A binder for this site on an Acinetobacter Rha family transcriptional regulator faces a chemically mixed surface. The target's helices present aliphatic and aromatic side chains interspersed with acidic and basic ones, so covering the nonpolar groups also means approaching charges that are normally solvated by water.

Target sequence: MKAFLSNYAAEHAVLPLEVALYRACKDRHGSKAAIAEIHGFNAMTFSKAVDVNNDQFNLKPEHIEAIVGYTKDIRILESLAAAHGSAVVYEIHGEIDIHDSGFLANIGEVSNRVGELFSTVSDALKDNRIIDVEMATIEKHAMELIGAVVELKKLARLKAEHDAGEC

The starting design is an 82-residue minibinder that meets the target with two helices: SKRILSRREVNRRLDRIEAKYARKLFRFERQLREVLEEIRAGGPDSPQKIQRARELMEEVKQIVRDFLDDFLDTLSRLRRRQ

Co-folded model of the target and the binder:
């Protein structure tokens, strides 16, 4: 099924690995050419290996590593974590706002992730059937909820250090 | 009145809180995945599994609420600068 090739799935679902690799290269213009040049890959062969509509060439492990390193696309890691079945991955964001407004925003993020998960599950259950893309969407929201909890704890540690340390 | 805690004691409590609630969320995710897979398979117990999924969703709301309560309580015990 081509449901995982949609822009909706690319934003909201855990993708199959080949789709995640394809989107990682496609979503940022010029990534395929840059990766091929940096790593000395044949540009045509690499481009065809990444293309989900081409089955003539296969990605090698070195290609996957190069794509992850260049794009930093978390969707590749999400796909591997889901395939593992007992692992969760979450992305660590950059700078953290330790002011009270940033702290309240992070608390709100946890609540928003619960709401999104609830809505997604409720919608999926309306017709007594759950299709693969719906399962992948629920899985992504669950990973994001866990990530939000970890990020809030990291923010609180930094705020506690700031408030205790003064300067 | 609340007992004031050092930065080190607060950090230890936050680590413990994270570990506790991360474990609860992992268990929730596994239970939800299992129930949803059974619903996707379309077995004769689908109405019972749908109800179980709804119960799990209420449970995750409570898990997150309890996490935030413990988390905010712990932060409230930190000595504040003057």
């Amino acid at each position: 099924m081509k449901a995982f090739l949609s822009n909706y799935a690319a934003e909201h679902a855990v993708l199959p690995l080949e789709v995640a690799l394809y989107r990682a290269c496609k979503d940022r213009h010029g990534s395929k050419a840059a990766i091929a040049e940096i790593h000395g890959f044949n540009a045509m062969t690499f481009s065809k290996a990444v293309d989900v509509n081409n089955d003539q060439f296969n990605l090698k492990p070195e290609h996957i590593e190069a794509i992850v390193g260049y794009t930093k696309d978390i969707r590749i890691l999400e796909s591997l974590a889901a395939a593992h079945g007992s692992a969760v991955v979450y992305e660590i964001h950059g700078e953290i706002d330790i002011h009270d407004s940033g702290f309240l925003a992070n608390i709100g993020e946890v609540s928003n992730r619960v709401g999104e998960l609830f809505s997604t599950v409720s919608d999926a259950l309306k017709d007594n059937r759950i299709i693969d893309v719906e399962m992948a969407t629920i899985e992504k929201h669950a990973m994001e909820l866990i990530g939000a909890v970890v990020e809030l704890k990291k923010l609180a540690r930094l705020k506690a250090e700031h408030d205790a340390g003064e300067c | 009145s609340k007992r004031i805690l050092s930065r080190r004691e607060v950090n230890r409590r936050l680590d413990r809180i994270e570990a506790k609630y991360a474990r609860k969320l992992f268990r929730f995710e596994r239970q939800l995945r299992e129930v949803l897979e059974e619903i996707r398979a379309g077995g004769p117990d689908s109405p019972q599994k749908i109800q179980r999924a709804r119960e799990l969703m209420e449970e995750v709301k409570q898990i997150v609420r309890d996490f935030l309560d413990d988390f905010l309580d712990t932060l409230s015990r930190l000595r504040r600068r003057q």

All structures and outcomes are computed rather than measured, with effects on binding inferred from how the interface rates in each predicted complex. Each trial mutates the best design so far, called the template, and is compared with it.

Trial 1, M57Y + E58F, underperforms in silico. In the template, Met57 of binder helix 2 rests against target Leu117, Phe118 and Val121, while its neighbour Glu58 only grazes Phe118. The variant cannot be placed reliably on the target. A rigid tyrosine may fit this patch less well than a flexible methionine, but the two mutations are not separated.

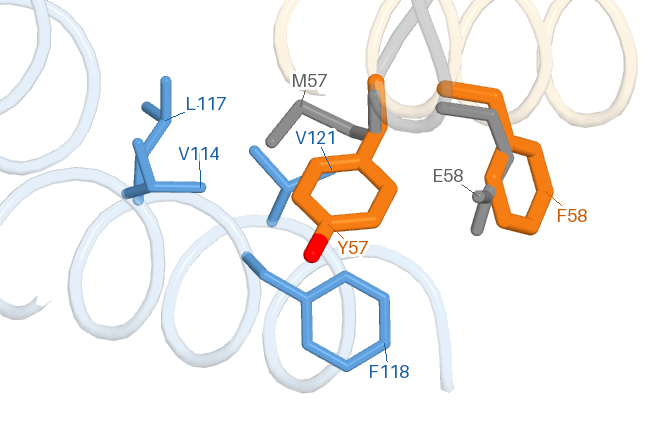
M57Y + E58F near target Val114, Leu117, Phe118 and Val121, with old side chains gray, new ones orange and target residues blue. Each close-up shows one of several predicted models, with close polar atoms joined by dashes; only those that persist from model to model count as bonds in the text.

In trial 2, L25F + R81P has a negative predicted effect. Binder Leu25, in helix 1, lies against target Leu145, Ile146 and Val149, whereas the binder's loop residue Arg81 just brushes target His162 and Asp163. No dependable binding mode emerges, which could reflect crowding by the ring, backbone restriction by proline, or both.

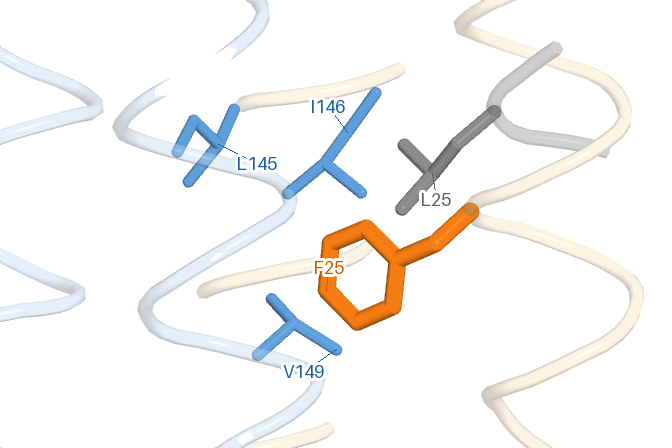
L25F beside target Leu145, Ile146 and Val149.

Trial 3, N11Q, leaves predicted binding essentially unchanged. Asn11 of binder helix 1 scarcely reaches target Arg157 and Glu161. The longer glutamine settles against Arg157, and binder Arg7 gains contact with target Ala160, but these additions bring no clear benefit and the template keeps asparagine.

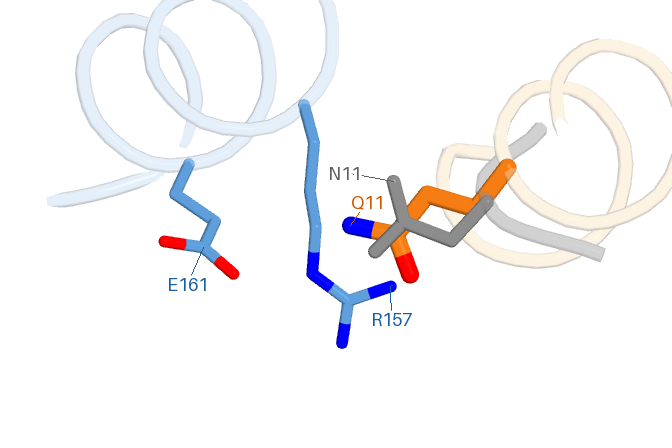
N11Q with target Arg157 and Glu161.

V64M, in trial 4, performs on a par with the template in silico and is not adopted. Val64 of binder helix 2 contacts target Val114 and Leu145, and methionine keeps both while extending to Val149. The position appears to accept either nonpolar side chain.

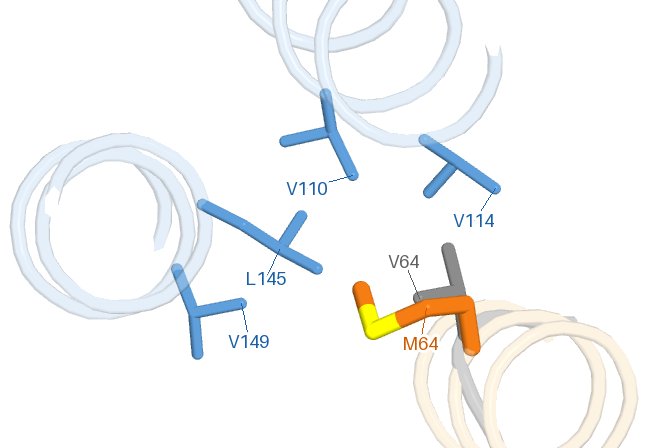
V64M among target Val110, Val114, Leu145 and Val149.

The R40V variant of trial 5 is expected to be a weaker binder. Arg40 of binder helix 1 lies along target Ile130 and Met135 and forms a salt bridge with Asp132. With valine, the binder's placement becomes uncertain, plausibly because the short, neutral side chain supplies neither the reach nor the charge.

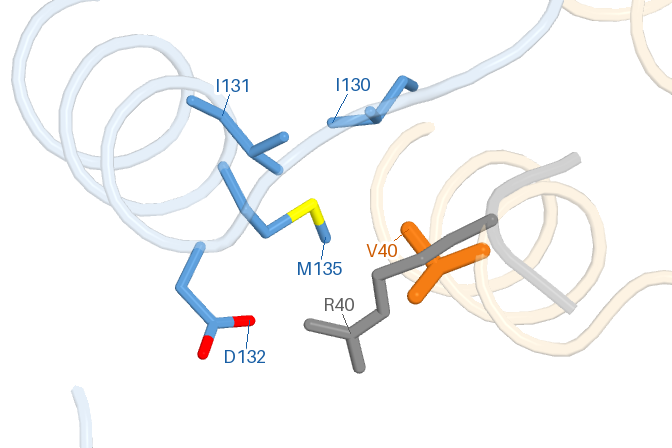
R40V near target Ile130, Ile131, Asp132 and Met135.

Trial 6, R40D, also underperforms in silico, again without a well-defined complex. Aspartate would bring negative charge toward target Asp132 and offer little hydrocarbon to Ile130 and Met135. Together, the two substitutions suggest that this position benefits from arginine's combination of length and positive charge.

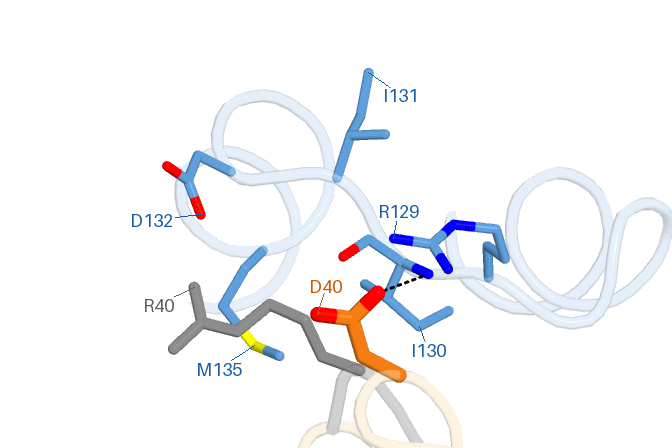
R40D near target Arg129, Ile130, Asp132 and Met135.

For L72I, in trial 7, the predicted effect is neutral. Leu72 of binder helix 2 makes only glancing contact with target Ile107, and isoleucine has no consistent partner. Little seems to be at stake in this exchange, and the starting design remains the template.

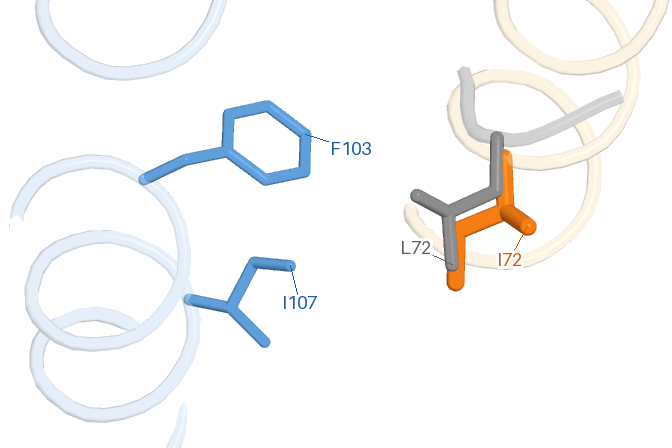
L72I with target Phe103 and Ile107.

Trial 8, A22L, outperforms the template in silico by a wide margin. Ala22 of binder helix 1 has no persistent contact with the target, whereas leucine reaches target Val150. The larger aliphatic group probably buries nonpolar surface that a methyl group leaves uncovered, while remaining well suited to a helix. A22L is carried forward.

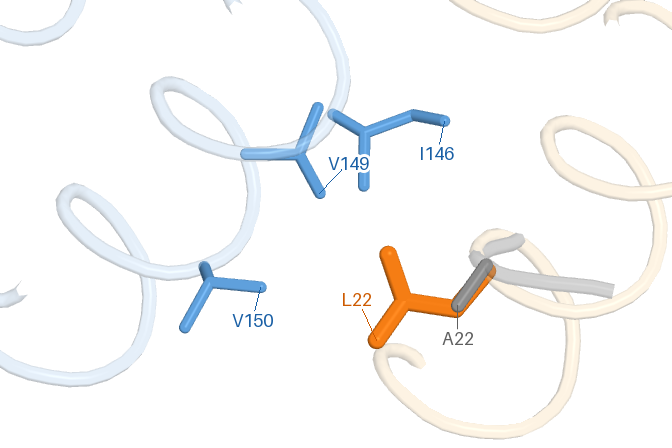
A22L opposite target Ile146, Val149 and Val150.

In trial 9, V10M + N11S is expected to give a weaker binder. At binder position 10, valine skims target Ala160 and methionine only skims Ala156 and Ala160. Binder Asn11 contacts target Arg157 in the current template, but serine does not. Binder Arg7 and Ile39 also lose target Glu161 and Leu125, respectively, and binder Arg33 loses its hydrogen bond to the target's Gly85 backbone. Neither mutation can be blamed individually.

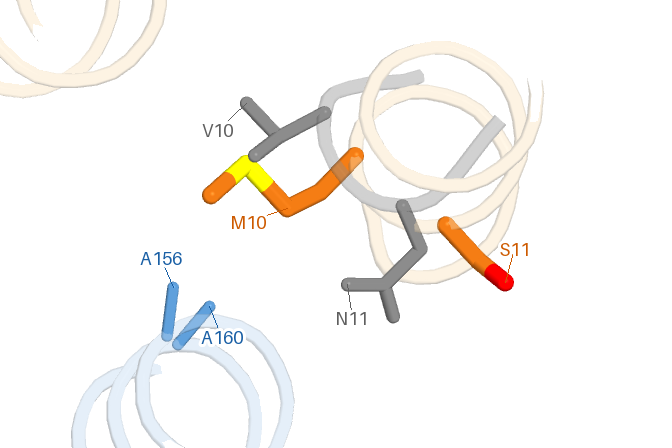
V10M + N11S near target Ala156 and Ala160, with the old binder laid onto the new pose.

Trial 10, L14F, roughly matches the template in silico and is not kept. Leu14 of binder helix 1 touches target Ala156, and the ring spreads further, onto Lys153 and Arg157. Binder Arg7 gains a salt bridge with target Glu166, while binder Leu75 trades target Ala156 for Lys159. A broader footprint thus need not improve predicted binding.

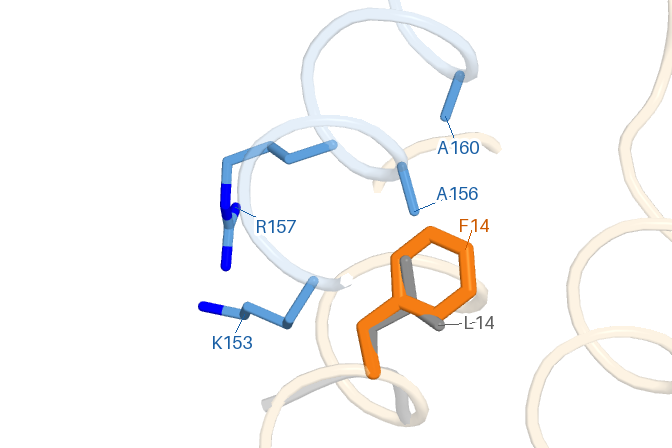
L14F against target Lys153, Ala156, Arg157 and Ala160.

The predicted effect of N11I, in trial 11, is negative. Isoleucine retains the contact with target Arg157, and binder Arg7 gains target Ala160, so the contacts do not explain the decline. Since glutamine is tolerated on the earlier template, a polar amide may suit these charged surroundings better than a branched hydrocarbon.

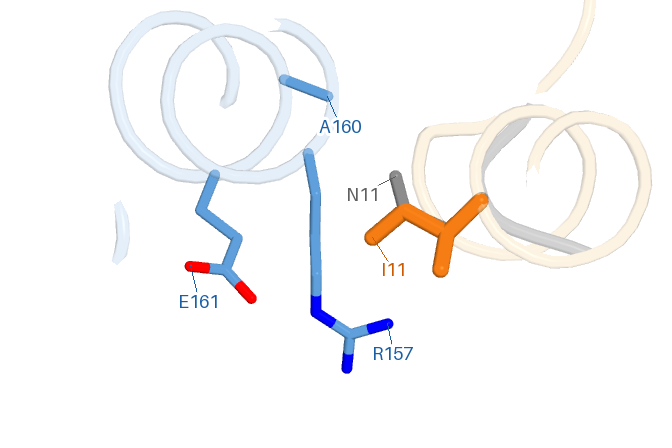
N11I beside target Arg157, Ala160 and Glu161.

Trial 12, L36Y + R81P, underperforms severely in silico. Leu36 of binder helix 1 nestles among target Ile130, Met135 and Ile138, and binder Arg81 now touches target Gly165. The variant yields no trustworthy arrangement of the two chains. Tyrosine may be too bulky for this nonpolar cluster, although R81P, also present in trial 2, could contribute.

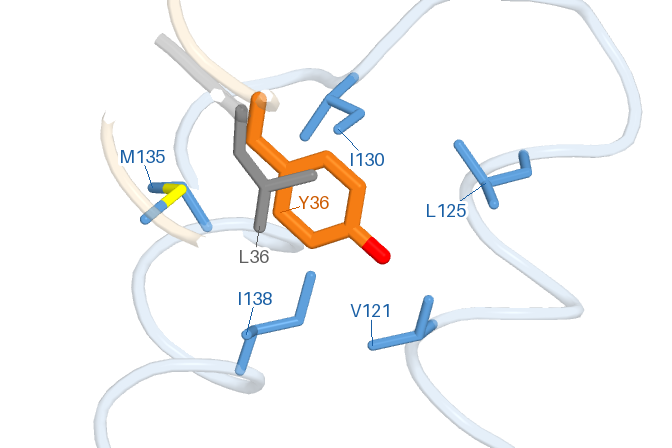
L36Y among target Val121, Leu125, Ile130, Met135 and Ile138.

With S46I, in trial 13, the design is expected to be a stronger binder. Ser46 of binder helix 2 has no stable partner, whereas isoleucine leans on Asn128 in a target loop, perhaps extending the buried surface. Far from the mutation, binder Leu78 and Arg81 gain contacts with target Asp163 and Glu166, so the benefit may not be wholly local. S46I joins A22L in the template.

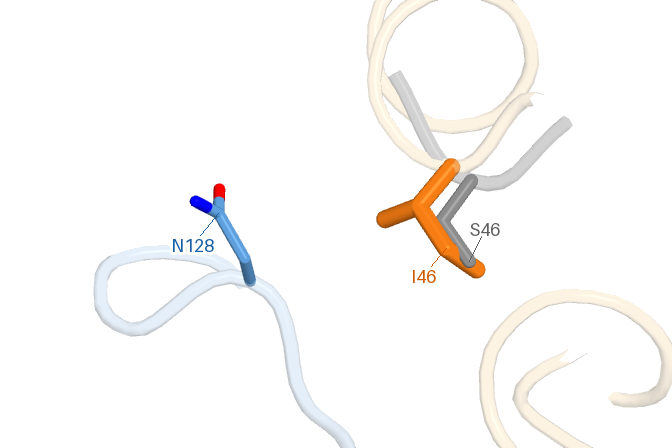
S46I next to target Asn128.

Trial 14, D15E, has a negative predicted effect. Asp15 of binder helix 1 forms salt bridges with target Lys153 and Arg157, but glutamate keeps only Lys153. Binder Asn11 also loses Arg157, and binder Leu78 loses target Asp163. Because the charge is unchanged, the extra methylene probably misplaces the carboxylate.

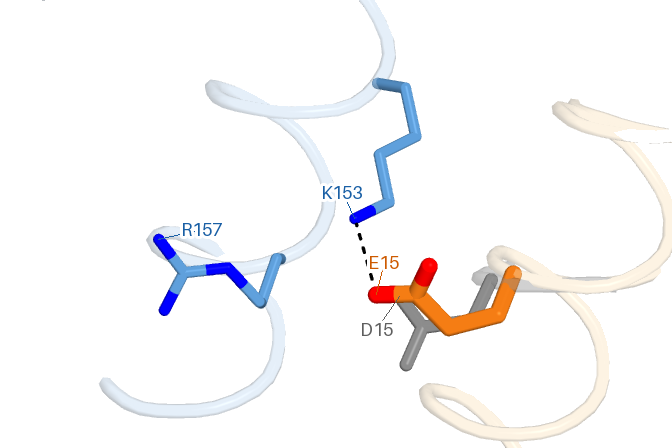
D15E facing target Lys153 and Arg157.

E18K + R33E, in trial 15, is expected to give a much weaker binder. Both mutations reverse charges on binder helix 1. Lys18 still touches target Lys153 but lacks the salt bridge that Glu18 makes with it, and Glu33 contacts target Phe4 in place of Arg33's hydrogen bond to the target's Gly85 backbone. Among other shifts, binder Asp15 loses its pairing with target Arg157. Poorer charge complementarity is a likely cause, though each mutation's share is unknown.

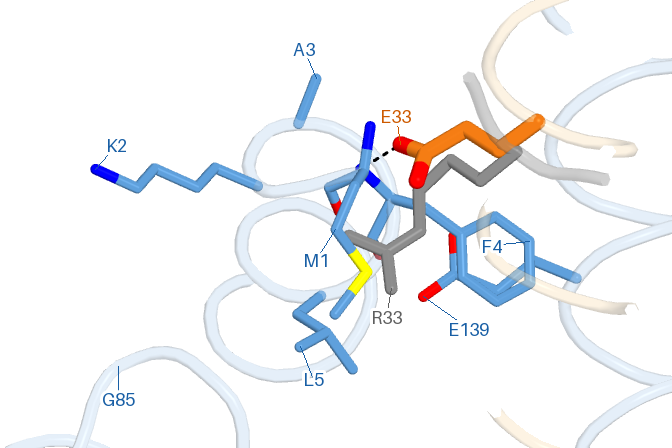
R33E with target residues including Phe4, Gly85 and Glu139.

Trial 16, I39W, underperforms markedly in silico. Ile39 of binder helix 1 fits against target Leu125, Arg129 and Ile130. Tryptophan keeps Leu125 but otherwise shifts to target Ala124 and Asn128, hydrogen bonding to the latter's backbone. Despite some gains elsewhere, binder Leu36, Ile50 and Leu78 lose target Leu125, Asn128 and Asp163, respectively, suggesting that the large indole disturbs the existing fit.

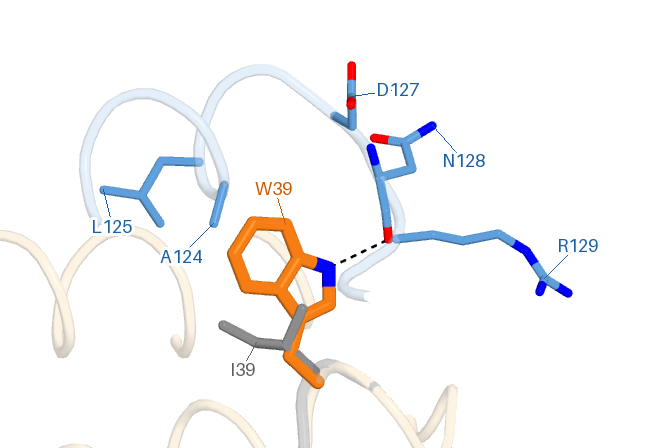
I39W near target Ala124, Leu125, Asn128 and Arg129, with the old binder laid onto the new pose.

In trial 17, R7L + E29A has a positive predicted effect. On binder helix 1, Leu7 keeps arginine's contacts with target Glu161 and Ala164 and adds Ala160 and Glu166. Binder Ala29 only lightly touches target Ala142 and Ile146, but it removes a carboxylate that sits close to target Glu139. Better packing, reduced repulsion or both may outweigh the lost contact between binder Leu78 and target Asp163. Both mutations enter the template.

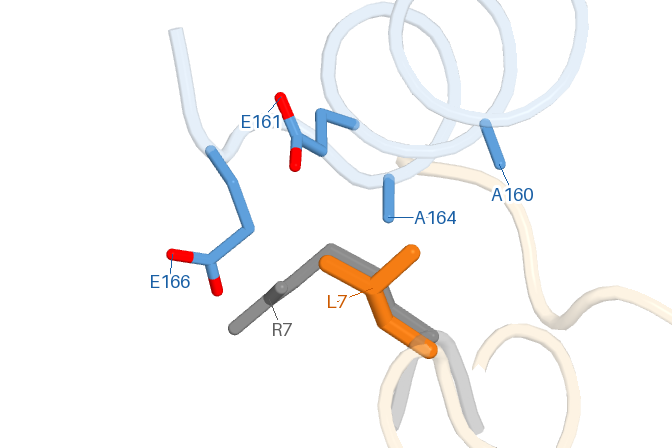
R7L beside target Ala160, Glu161, Ala164 and Glu166.

For trial 18, L25G, the predicted effect is strongly negative. Binder Leu25 covers target Ile146 and Val149, whereas glycine hardly reaches Ile146. Renewed contact between binder Arg33 and target Gly85 does not compensate. Removing the side chain probably leaves a gap in the interface, and glycine may also destabilize helix 1.

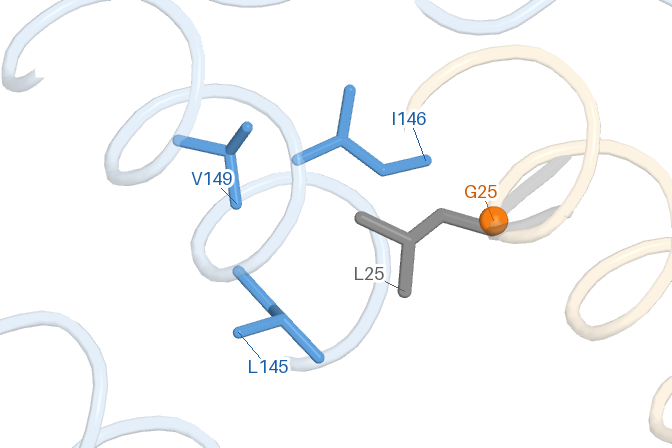
L25G opposite target Leu145, Ile146 and Val149.

The best design of the series is that of trial 17, which carries R7L + A22L + E29A + S46I. It far outperforms the starting design in silico, and its interface is predicted with confidence.

Final sequence: SKRILSLREVNRRLDRIEAKYLRKLFRFARQLREVLEEIRAGGPDIPQKIQRARELMEEVKQIVRDFLDDFLDTLSRLRRRQ

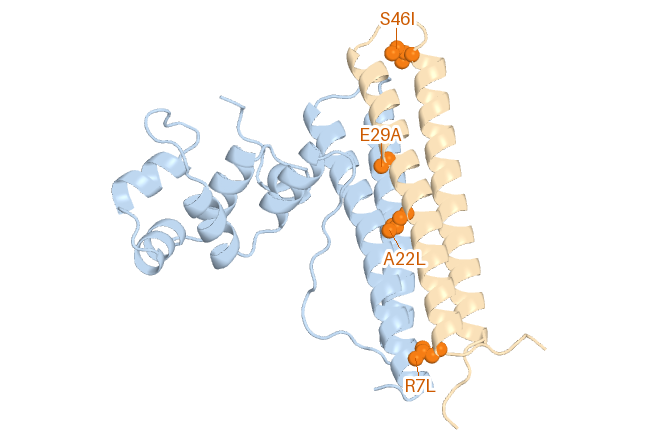
The final complex, with the target pale blue, the binder pale orange and side chains that differ from the start as orange spheres.

For this target, the predictions favor a nonpolar binding face with well-matched charges around it. On binder helix 1, leucines at 22 and 25 cover target Ile146, Val149 and Val150, while Leu36 and Ile39 meet the region around target Leu125 and Ile130. On binder helix 2, Met57 covers target Leu117, Phe118 and Val121, position 64 accepts valine or methionine, and the untested Phe67 and Phe71 flank target Leu152. Isoleucine is favored at binder position 46, although its contact with target Asn128 is not evident in the final model.

Among the binder's polar residues, the predictions favor Asp15 and Glu18 facing the basic patch of target Lys153 and Arg157, an amide at position 11, and Arg40 opposite target Asp132. Binder Leu7 and Ala29 are favored as a pair. The models argue against glycine at 25, tryptophan at 39, isoleucine at 11, a longer acid at 15 and a short neutral or acidic side chain at 40. With less certainty, because these mutations come in pairs, they also disfavor aromatic rings at 25, 36 and 57 and charge reversals at 18 and 33.